# Shaping a nanobody against a response regulator

The target is a response regulator from Cyanophyceae, possibly a single domain of it: MATHKILVIDDSKVIRMRVKDMLPAGNFEVLEAKDGIEGLNFIRQEHPNLIMLDFLLPKMSGWEVFQQIQTSSDLQKIPLVLMSGRKEEVTEKITEPFEYFAFVEKPFEKKELMARILGIGTSEGHPHLESDTSPF

The starting nanobody, numbered sequentially rather than by an antibody scheme: QVQLQESGGGLVQAGGSLRLSCAASGRTLSEFNVAWFRQTPGKEREFVAAILRFNFMTLYADSVKGRLTISRGNAKNTVSLQMNVLKPDDTAVYYCAAFEWASGKLTVYWGQGTQVTVSS

Co-folded model of the target and the binder:
Amino acid sequence: MATHKILVIDDSKVIRMRVKDMLPAGNFEVLEAKDGIEGLNFIRQEHPNLIMLDFLLPKMSGWEVFQQIQTSSDLQKIPLVLMSGRKEEVTEKITEPFEYFAFVEKPFEKKELMARILGIGTSEGHPHLESDTSPF
Amino acid sequence: QVQLQESGGGLVQAGGSLRLSCAASGRTLSEFNVAWFRQTPGKEREFVAAILRFNFMTLYADSVKGRLTISRGNAKNTVSLQMNVLKPDDTAVYYCAAFEWASGKLTVYWGQGTQVTVSS
Repeated sequence: MATHKILVIDDSKVIRMRVKDMLPAGNFEVLEAKDGIEGLNFIRQEHPNLIMLDFLLPKMSGWEVFQQIQTSSDLQKIPLVLMSGRKEEVTEKITEPFEYFAFVEKPFEKKELMARILGIGTSEGHPHLESDTSPF
Repeated sequence: QVQLQESGGGLVQAGGSLRLSCAASGRTLSEFNVAWFRQTPGKEREFVAAILRFNFMTLYADSVKGRLTISRGNAKNTVSLQMNVLKPDDTAVYYCAAFEWASGKLTVYWGQGTQVTVSS
């Protein structure tokens, strides 16, 4: 089975379930991690095709996980969506443009998530935290 | 600038197949995440399928799961939607879309659309 892997890293089971429900069908399986250490271990072991990463996590924060990913030339190319309840937390720390990164502010809807996923790695620029979803 | 042109639409009997194609000019589709949407009169455009730029991961609406297959062409400038076991409910105008995230804004480049009509 040539199965892609989407990894969802969030300490809330409810949020992980909501994210899984928002994801469309596809040739992928969903892996879940409840904290940053477990998440980083899955990233290194499973080499997922898409990472959904909560910015605030116990044990190792989403920011720290993101930083660890950026130290590896292989891992930093994995498409990644950062999730946060407060956009300021992200803009204060992530000021460099990234080709493989998108941001979505919680709470978000399926249309917004899809727009961010489809936007990953299409251009260089500073993260723009205001939603500009296309006519999904 | 990129301009998209869909092709392959037409009239087909229920249970039949069609292969839609999306070709780009100006820039190549290999530079974009690409998706297919469809629209019936009086309704909003509905997501159908997408293929990501970096790892070719594919995503499908639940309504088309298992019947449609999105893929990139060998020439790196086309994206195809193989449509099998078509149903009358699949009747719609199908649009190709290329997605670009620039200057903090998502820009979507749309094709002109191609009509798919599925008869009983």

All structures and outcomes here are computed predictions, not measurements.

## CDR2 beside the target helix

The binder's Leu52 rests against target Ile117. If the p.Leu52Val variant were built, would it outbind the starting design? Probably not; it is predicted to fall short. Valine only grazes target Leu118, and the salt bridge from binder Glu44 to target Lys111 disappears. The shorter side chain seems unable to reach Ile117. The starting design remains the incumbent, which changes only when a replacement beats it.

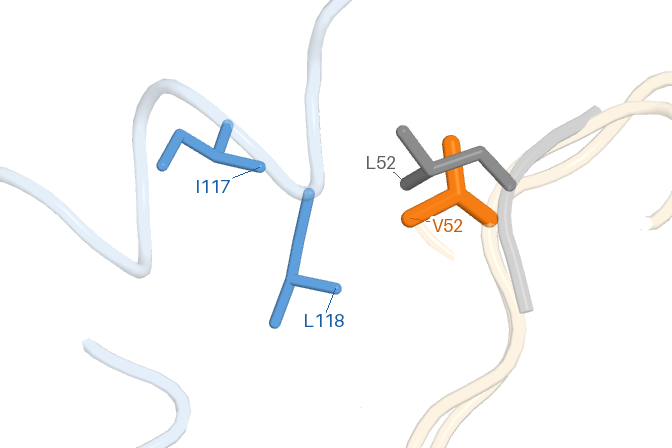
The p.Leu52Val site, with the old side chain gray, the new one orange, and target Ile117 and Leu118 blue. Here and below, any dashes link polar atoms that lie close in one sampled model; the description keeps to bonds found in a majority of the models.

## CDR3 and the target's tail

Binder Ser103 has no steady contact with the target. Is there any binding benefit from p.Ser103Asp? No benefit is predicted, and no harm. Aspartate finds no partner either, so its charge probably faces solvent.

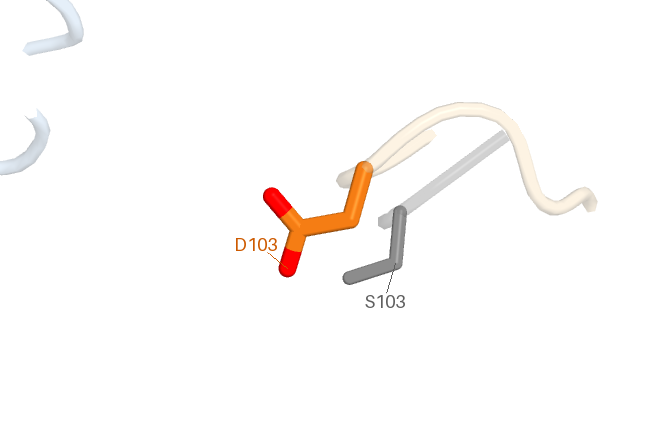
The p.Ser103Asp site, with no target residue near enough to draw.

Binder Gly104 just brushes target His126. Does p.Gly104Gln loosen the binder's hold? No, the predicted hold is about the same. Glutamine leans on target Leu129, while binder Asn55 loses its backbone hydrogen bond to target His4. The gain and loss may cancel.

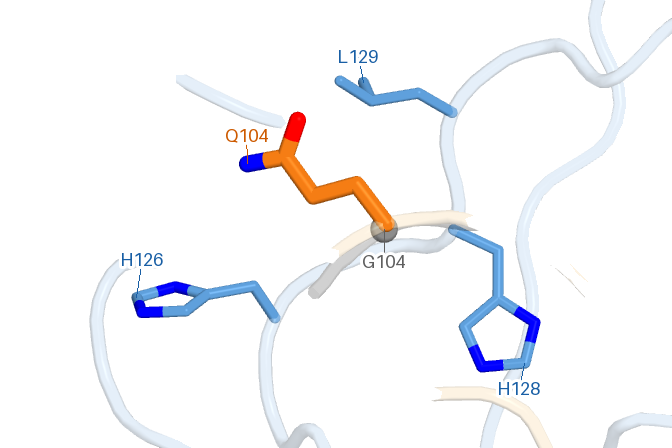
The p.Gly104Gln site beside target His126, His128 and Leu129.

This step returns to the binder's unengaged Ser103. Does p.Ser103Leu make a better or a worse binder? Neither; predicted binding stays comparable. Although binder Asn33 picks up target Thr122, leucine itself makes no lasting contact, apparently having no surface to bury against.

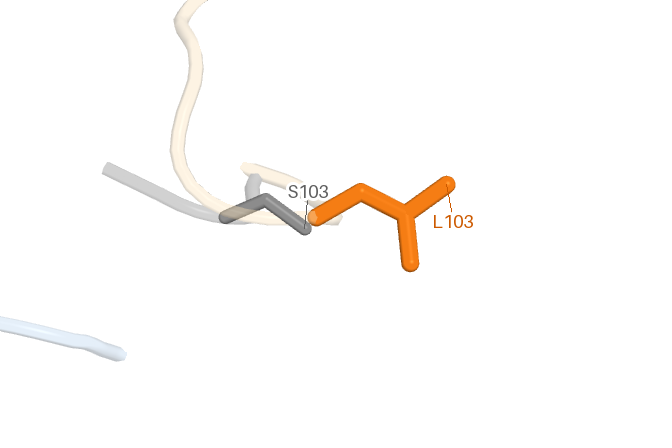
The p.Ser103Leu site, with no target residue within drawing distance.

Binder Leu106 sits against Ala115 in the target helix. Does p.Leu106Pro favor or disfavor binding? It does neither in the prediction. Proline meets target Thr133 instead, and binder Phe37 gains target Pro135, plausibly an even trade of helix contact for tail contact.

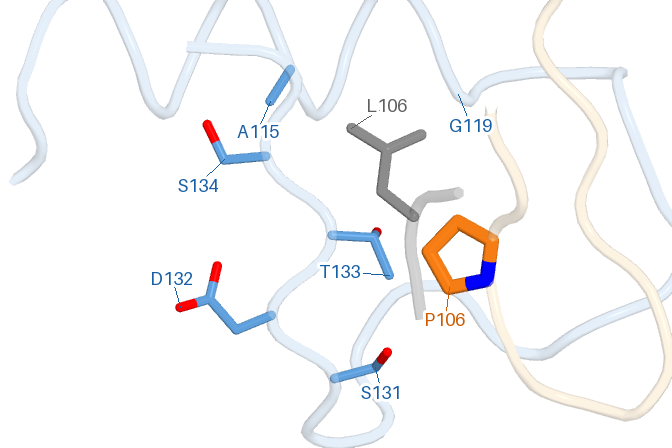
The p.Leu106Pro site with target Ala115, Gly119 and Ser131 through Ser134.

## CDR2 between helix and strand

The incumbent still has Leu52 against target Ile117. Would a p.Leu52Trp variant bind better? Probably not; it is predicted to fall far short. Tryptophan touches target Leu50 and Pro79 as well as Ile117, but binder Asn55 loses its bond to target His4. That bond also vanishes in a harmless replacement, so crowding by the bulky ring is the likelier cause. With valine also worse, this site appears to have a preferred size.

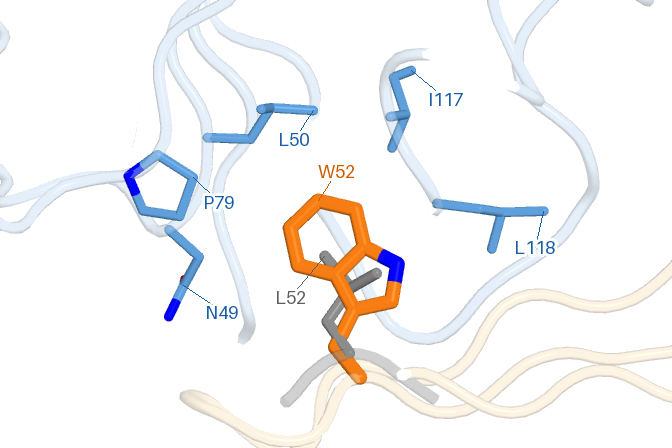
The p.Leu52Trp site among target Asn49, Leu50, Pro79, Ile117 and Leu118.

## CDR3 around the end of the helix

Binder Trp101 lies against target Arg116 and Gly119, while its backbone hydrogen-bonds to Thr122 and Ser123. Does binding gain anything from p.Trp101Thr? Neither gain nor loss is expected. Threonine bonds to the backbone of target Gly119 and keeps the Thr122 link, but gives up Arg116 and Ser123. The large ring seems dispensable.

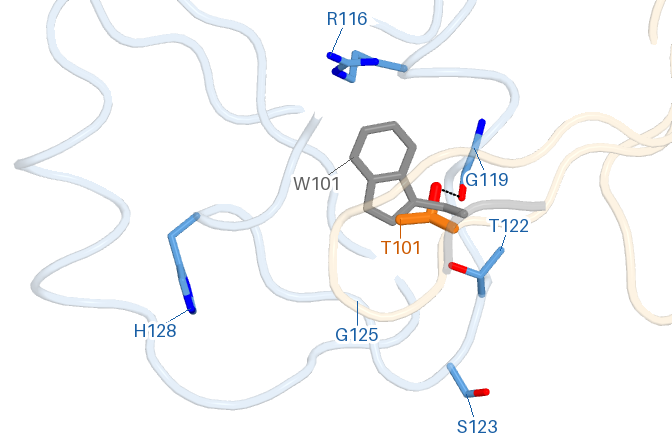
The p.Trp101Thr site with target Arg116, Gly119, Thr122 and Ser123.

Binder Gly104 again starts with only a glancing touch on target His126. Does p.Gly104Ser weaken the grip? No, the modelled grip is essentially unaffected. Serine meets target His128, and the backbone of binder Ser103 bonds to target Glu124. This target loop may be too mobile for such contacts to matter much.

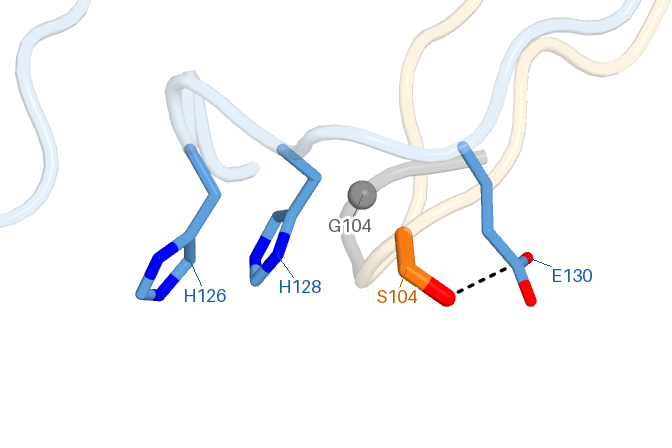
The p.Gly104Ser site near target His126, His128 and Glu130.

Binder Ala102 skims target Ser123. Is the binder better or worse with p.Ala102Glu? Neither; it is predicted to be comparable. Glutamate holds no steady contact and probably points into water.

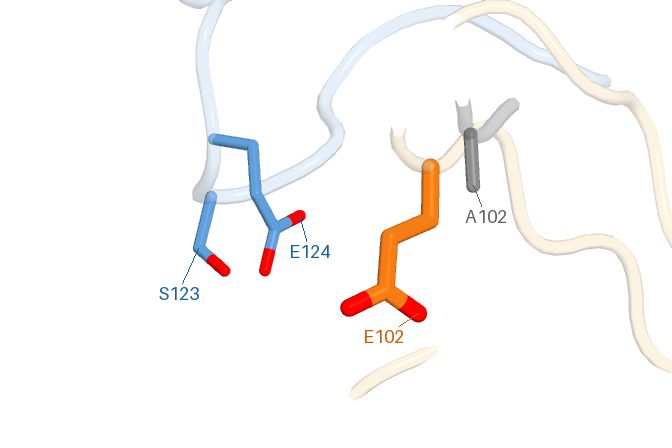
The p.Ala102Glu site beside target Ser123 and Glu124.

Binder Lys105 has no consistent target partner. Does p.Lys105Arg help or hinder binding? It is expected to do neither. Arginine keeps the positive charge and only grazes target Thr133, probably too lightly to count.

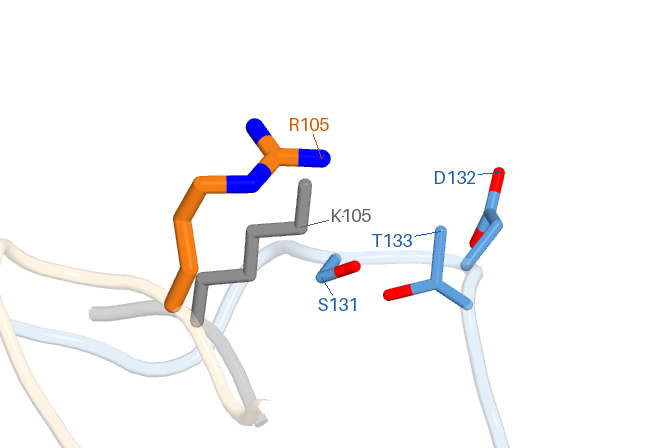
The p.Lys105Arg site near target Ser131, Asp132 and Thr133.

## CDR2 and CDR1 along the helix face

Binder Leu59 nestles against target Pro24 and Phe28. If built, would p.Leu59Tyr beat the incumbent? Probably not; its predicted binding is weaker. Tyrosine keeps both partners and adds target Met114 and Ile117, so the contacts alone do not explain the drop. A rigid ring with a polar hydroxyl may fit this hydrophobic patch poorly.

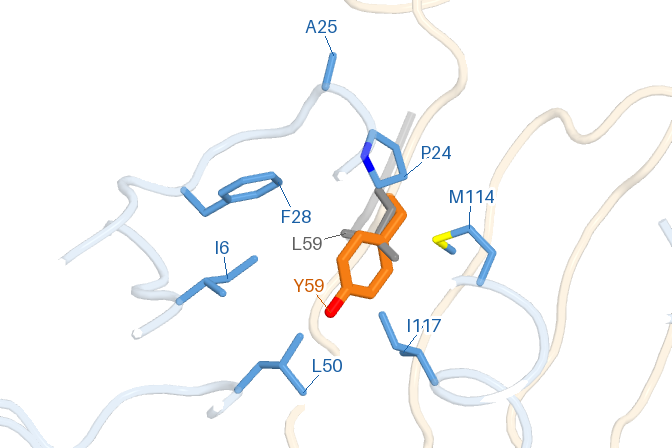
The p.Leu59Tyr site among target Pro24, Phe28, Met114 and Ile117.

In CDR1, binder Asn33 hydrogen-bonds to the backbone of target Ile117, Leu118 and Ile120, and also rests on Leu118. Is there any benefit from p.Asn33Pro? None; it is a predicted liability. Proline still touches Leu118 but cannot donate hydrogen bonds, which probably explains much of the cost. Elsewhere, binder Glu44 loses target Lys111 and binder Phe47 loses target Pro24, though binder Phe37 and Ala50 gain packing.

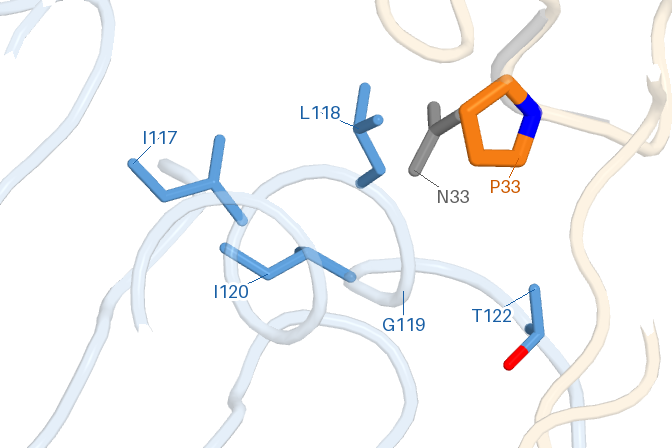
The p.Asn33Pro site with target Ile117 through Ile120 and Thr122.

## The edges of CDR3 and CDR2

Binder Lys105 still lacks a steady partner. Does p.Lys105Asn reduce the hold on the target? No, the computed hold hardly changes. Asparagine is equally unattached, suggesting that neither charge nor length matters much here.

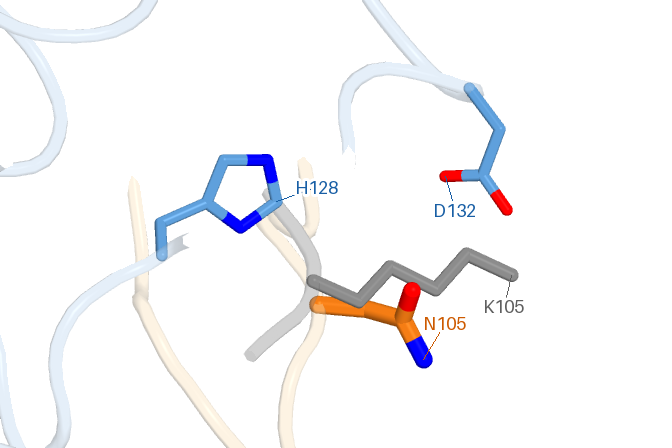
The p.Lys105Asn site near target His128 and Asp132.

Binder Thr58 lightly brushes target Ala25 through Phe28. Does p.Thr58Ser give a better or a worse binder? Neither; the prediction is comparable. Serine still skims target Gly26 through Phe28, so threonine's methyl group probably adds little.

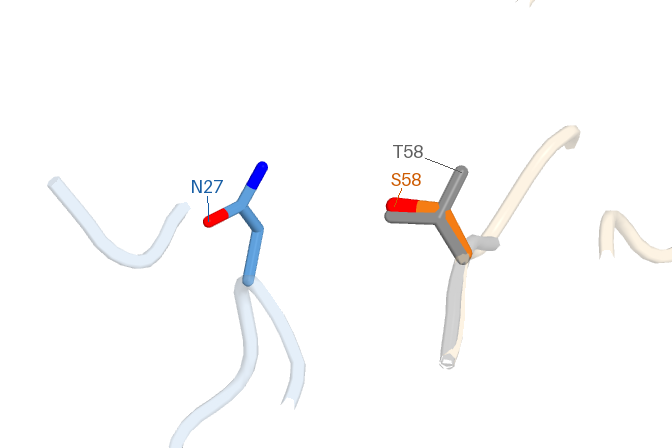
The p.Thr58Ser site beside target Asn27.

## CDR3 and CDR2 around target Gly119 to Ser123

The incumbent, still the starting design, has Trp101 against target Arg116 and Gly119, with backbone bonds to Thr122 and Ser123. Does p.Trp101Val favor or disfavor binding? It favors predicted binding, and this variant becomes the incumbent. Valine sits on target Gly119 and retains backbone bonds to both Thr122 and Ser123, whereas the similarly shaped threonine loses Ser123. A compact, nonpolar side chain may suit this spot better than either a bulky ring or a hydroxyl.

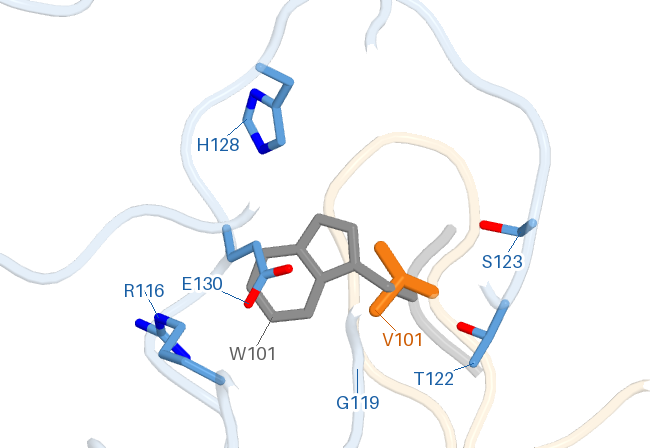
The p.Trp101Val site with target Arg116, Gly119, Thr122 and Ser123.

In this incumbent, binder Phe54 touches target Pro79, Tyr100, Ile120 and Gly121. Would adding p.Phe54Val improve binding? Most likely, yes, by the prediction, and the replacement is carried forward. Valine keeps all those partners except Ile120, and binder Tyr60 gains target Gly26. A smaller hydrophobic group may let CDR2 settle more comfortably.

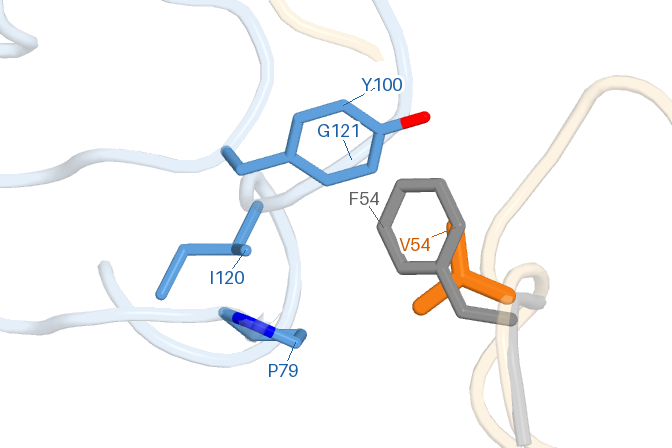
The p.Phe54Val site among target Pro79, Tyr100, Ile120 and Gly121.

Binder Asn55 bonds through its backbone to target His4, and through its side chain to the backbone of target Asn49. Does p.Asn55Gly bring any benefit? No, it is a predicted liability, so asparagine stays. Glycine offers only a backbone bond to Asn49. Binder Tyr60 and Phe99 also lose target Gly26 and Phe136, respectively, although binder Arg53 gains target Thr122. Removing the amide and adding flexibility probably unsettles the loop.

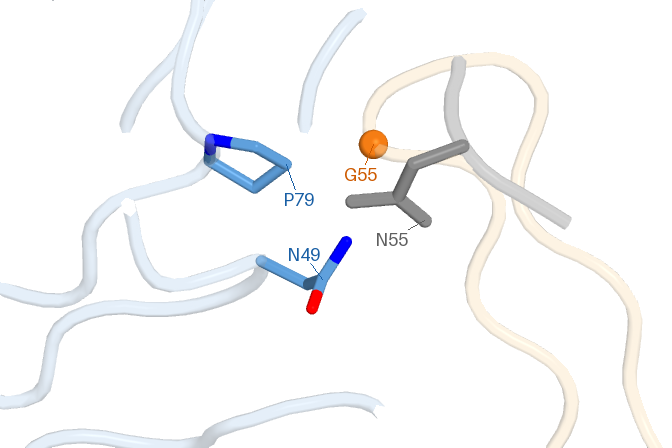
The p.Asn55Gly site beside target Asn49 and Pro79.

Binder Glu100 makes only faint contact with target Thr122. Does p.Glu100Arg weaken the hold? No, the predicted hold is about the same, and the incumbent stays. Arginine lies against Thr122 and forms a salt bridge with target Glu124, while binder Tyr60 loses target Gly26. The bridge may be too exposed to water to contribute much.

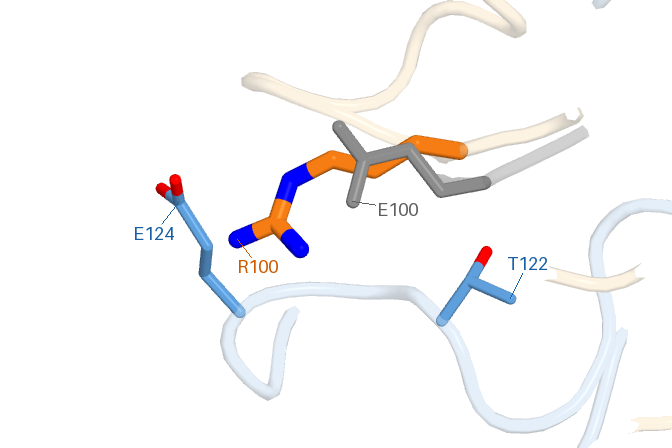
The p.Glu100Arg site with target Thr122 and Glu124.

## The whole interface

The best design carries p.Phe54Val/p.Trp101Val and is predicted to bind far better than the start: QVQLQESGGGLVQAGGSLRLSCAASGRTLSEFNVAWFRQTPGKEREFVAAILRVNFMTLYADSVKGRLTISRGNAKNTVSLQMNVLKPDDTAVYYCAAFEVASGKLTVYWGQGTQVTVSS

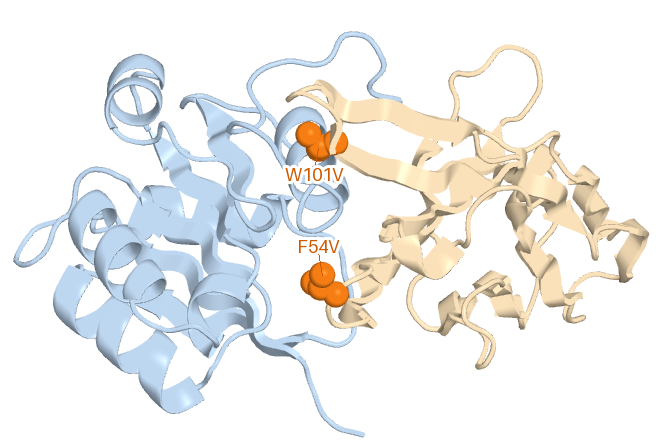
The final complex, with the target pale blue, the binder pale orange, and the p.Phe54Val/p.Trp101Val side chains as orange spheres.

The predictions favor modest, well-fitted hydrophobic side chains on the binder: leucine at 52 against target Ile117, leucine at 59 against target Pro24 and Phe28, valine at 54 beside target Pro79 and Tyr100, and valine at 101 over target Gly119. They also favor keeping binder Asn33 and Asn55, whose amides bond to the target backbone.

Other modelled contacts are untested by replacement. Binder Arg53 pairs with target Glu99, binder Met57 lies on the target's strands, and binder Phe37, Phe47, Phe99 and Trp110 gather around target Pro135 and Phe136.

The replacements tried at binder positions 58, 100 and 102 through 106 make little predicted difference, even when they add contacts. The predictions argue against shortening Leu52, putting large aromatics at 52 or 59, and giving up the amides at 33 and 55. On this target, they reward fit over extra contact.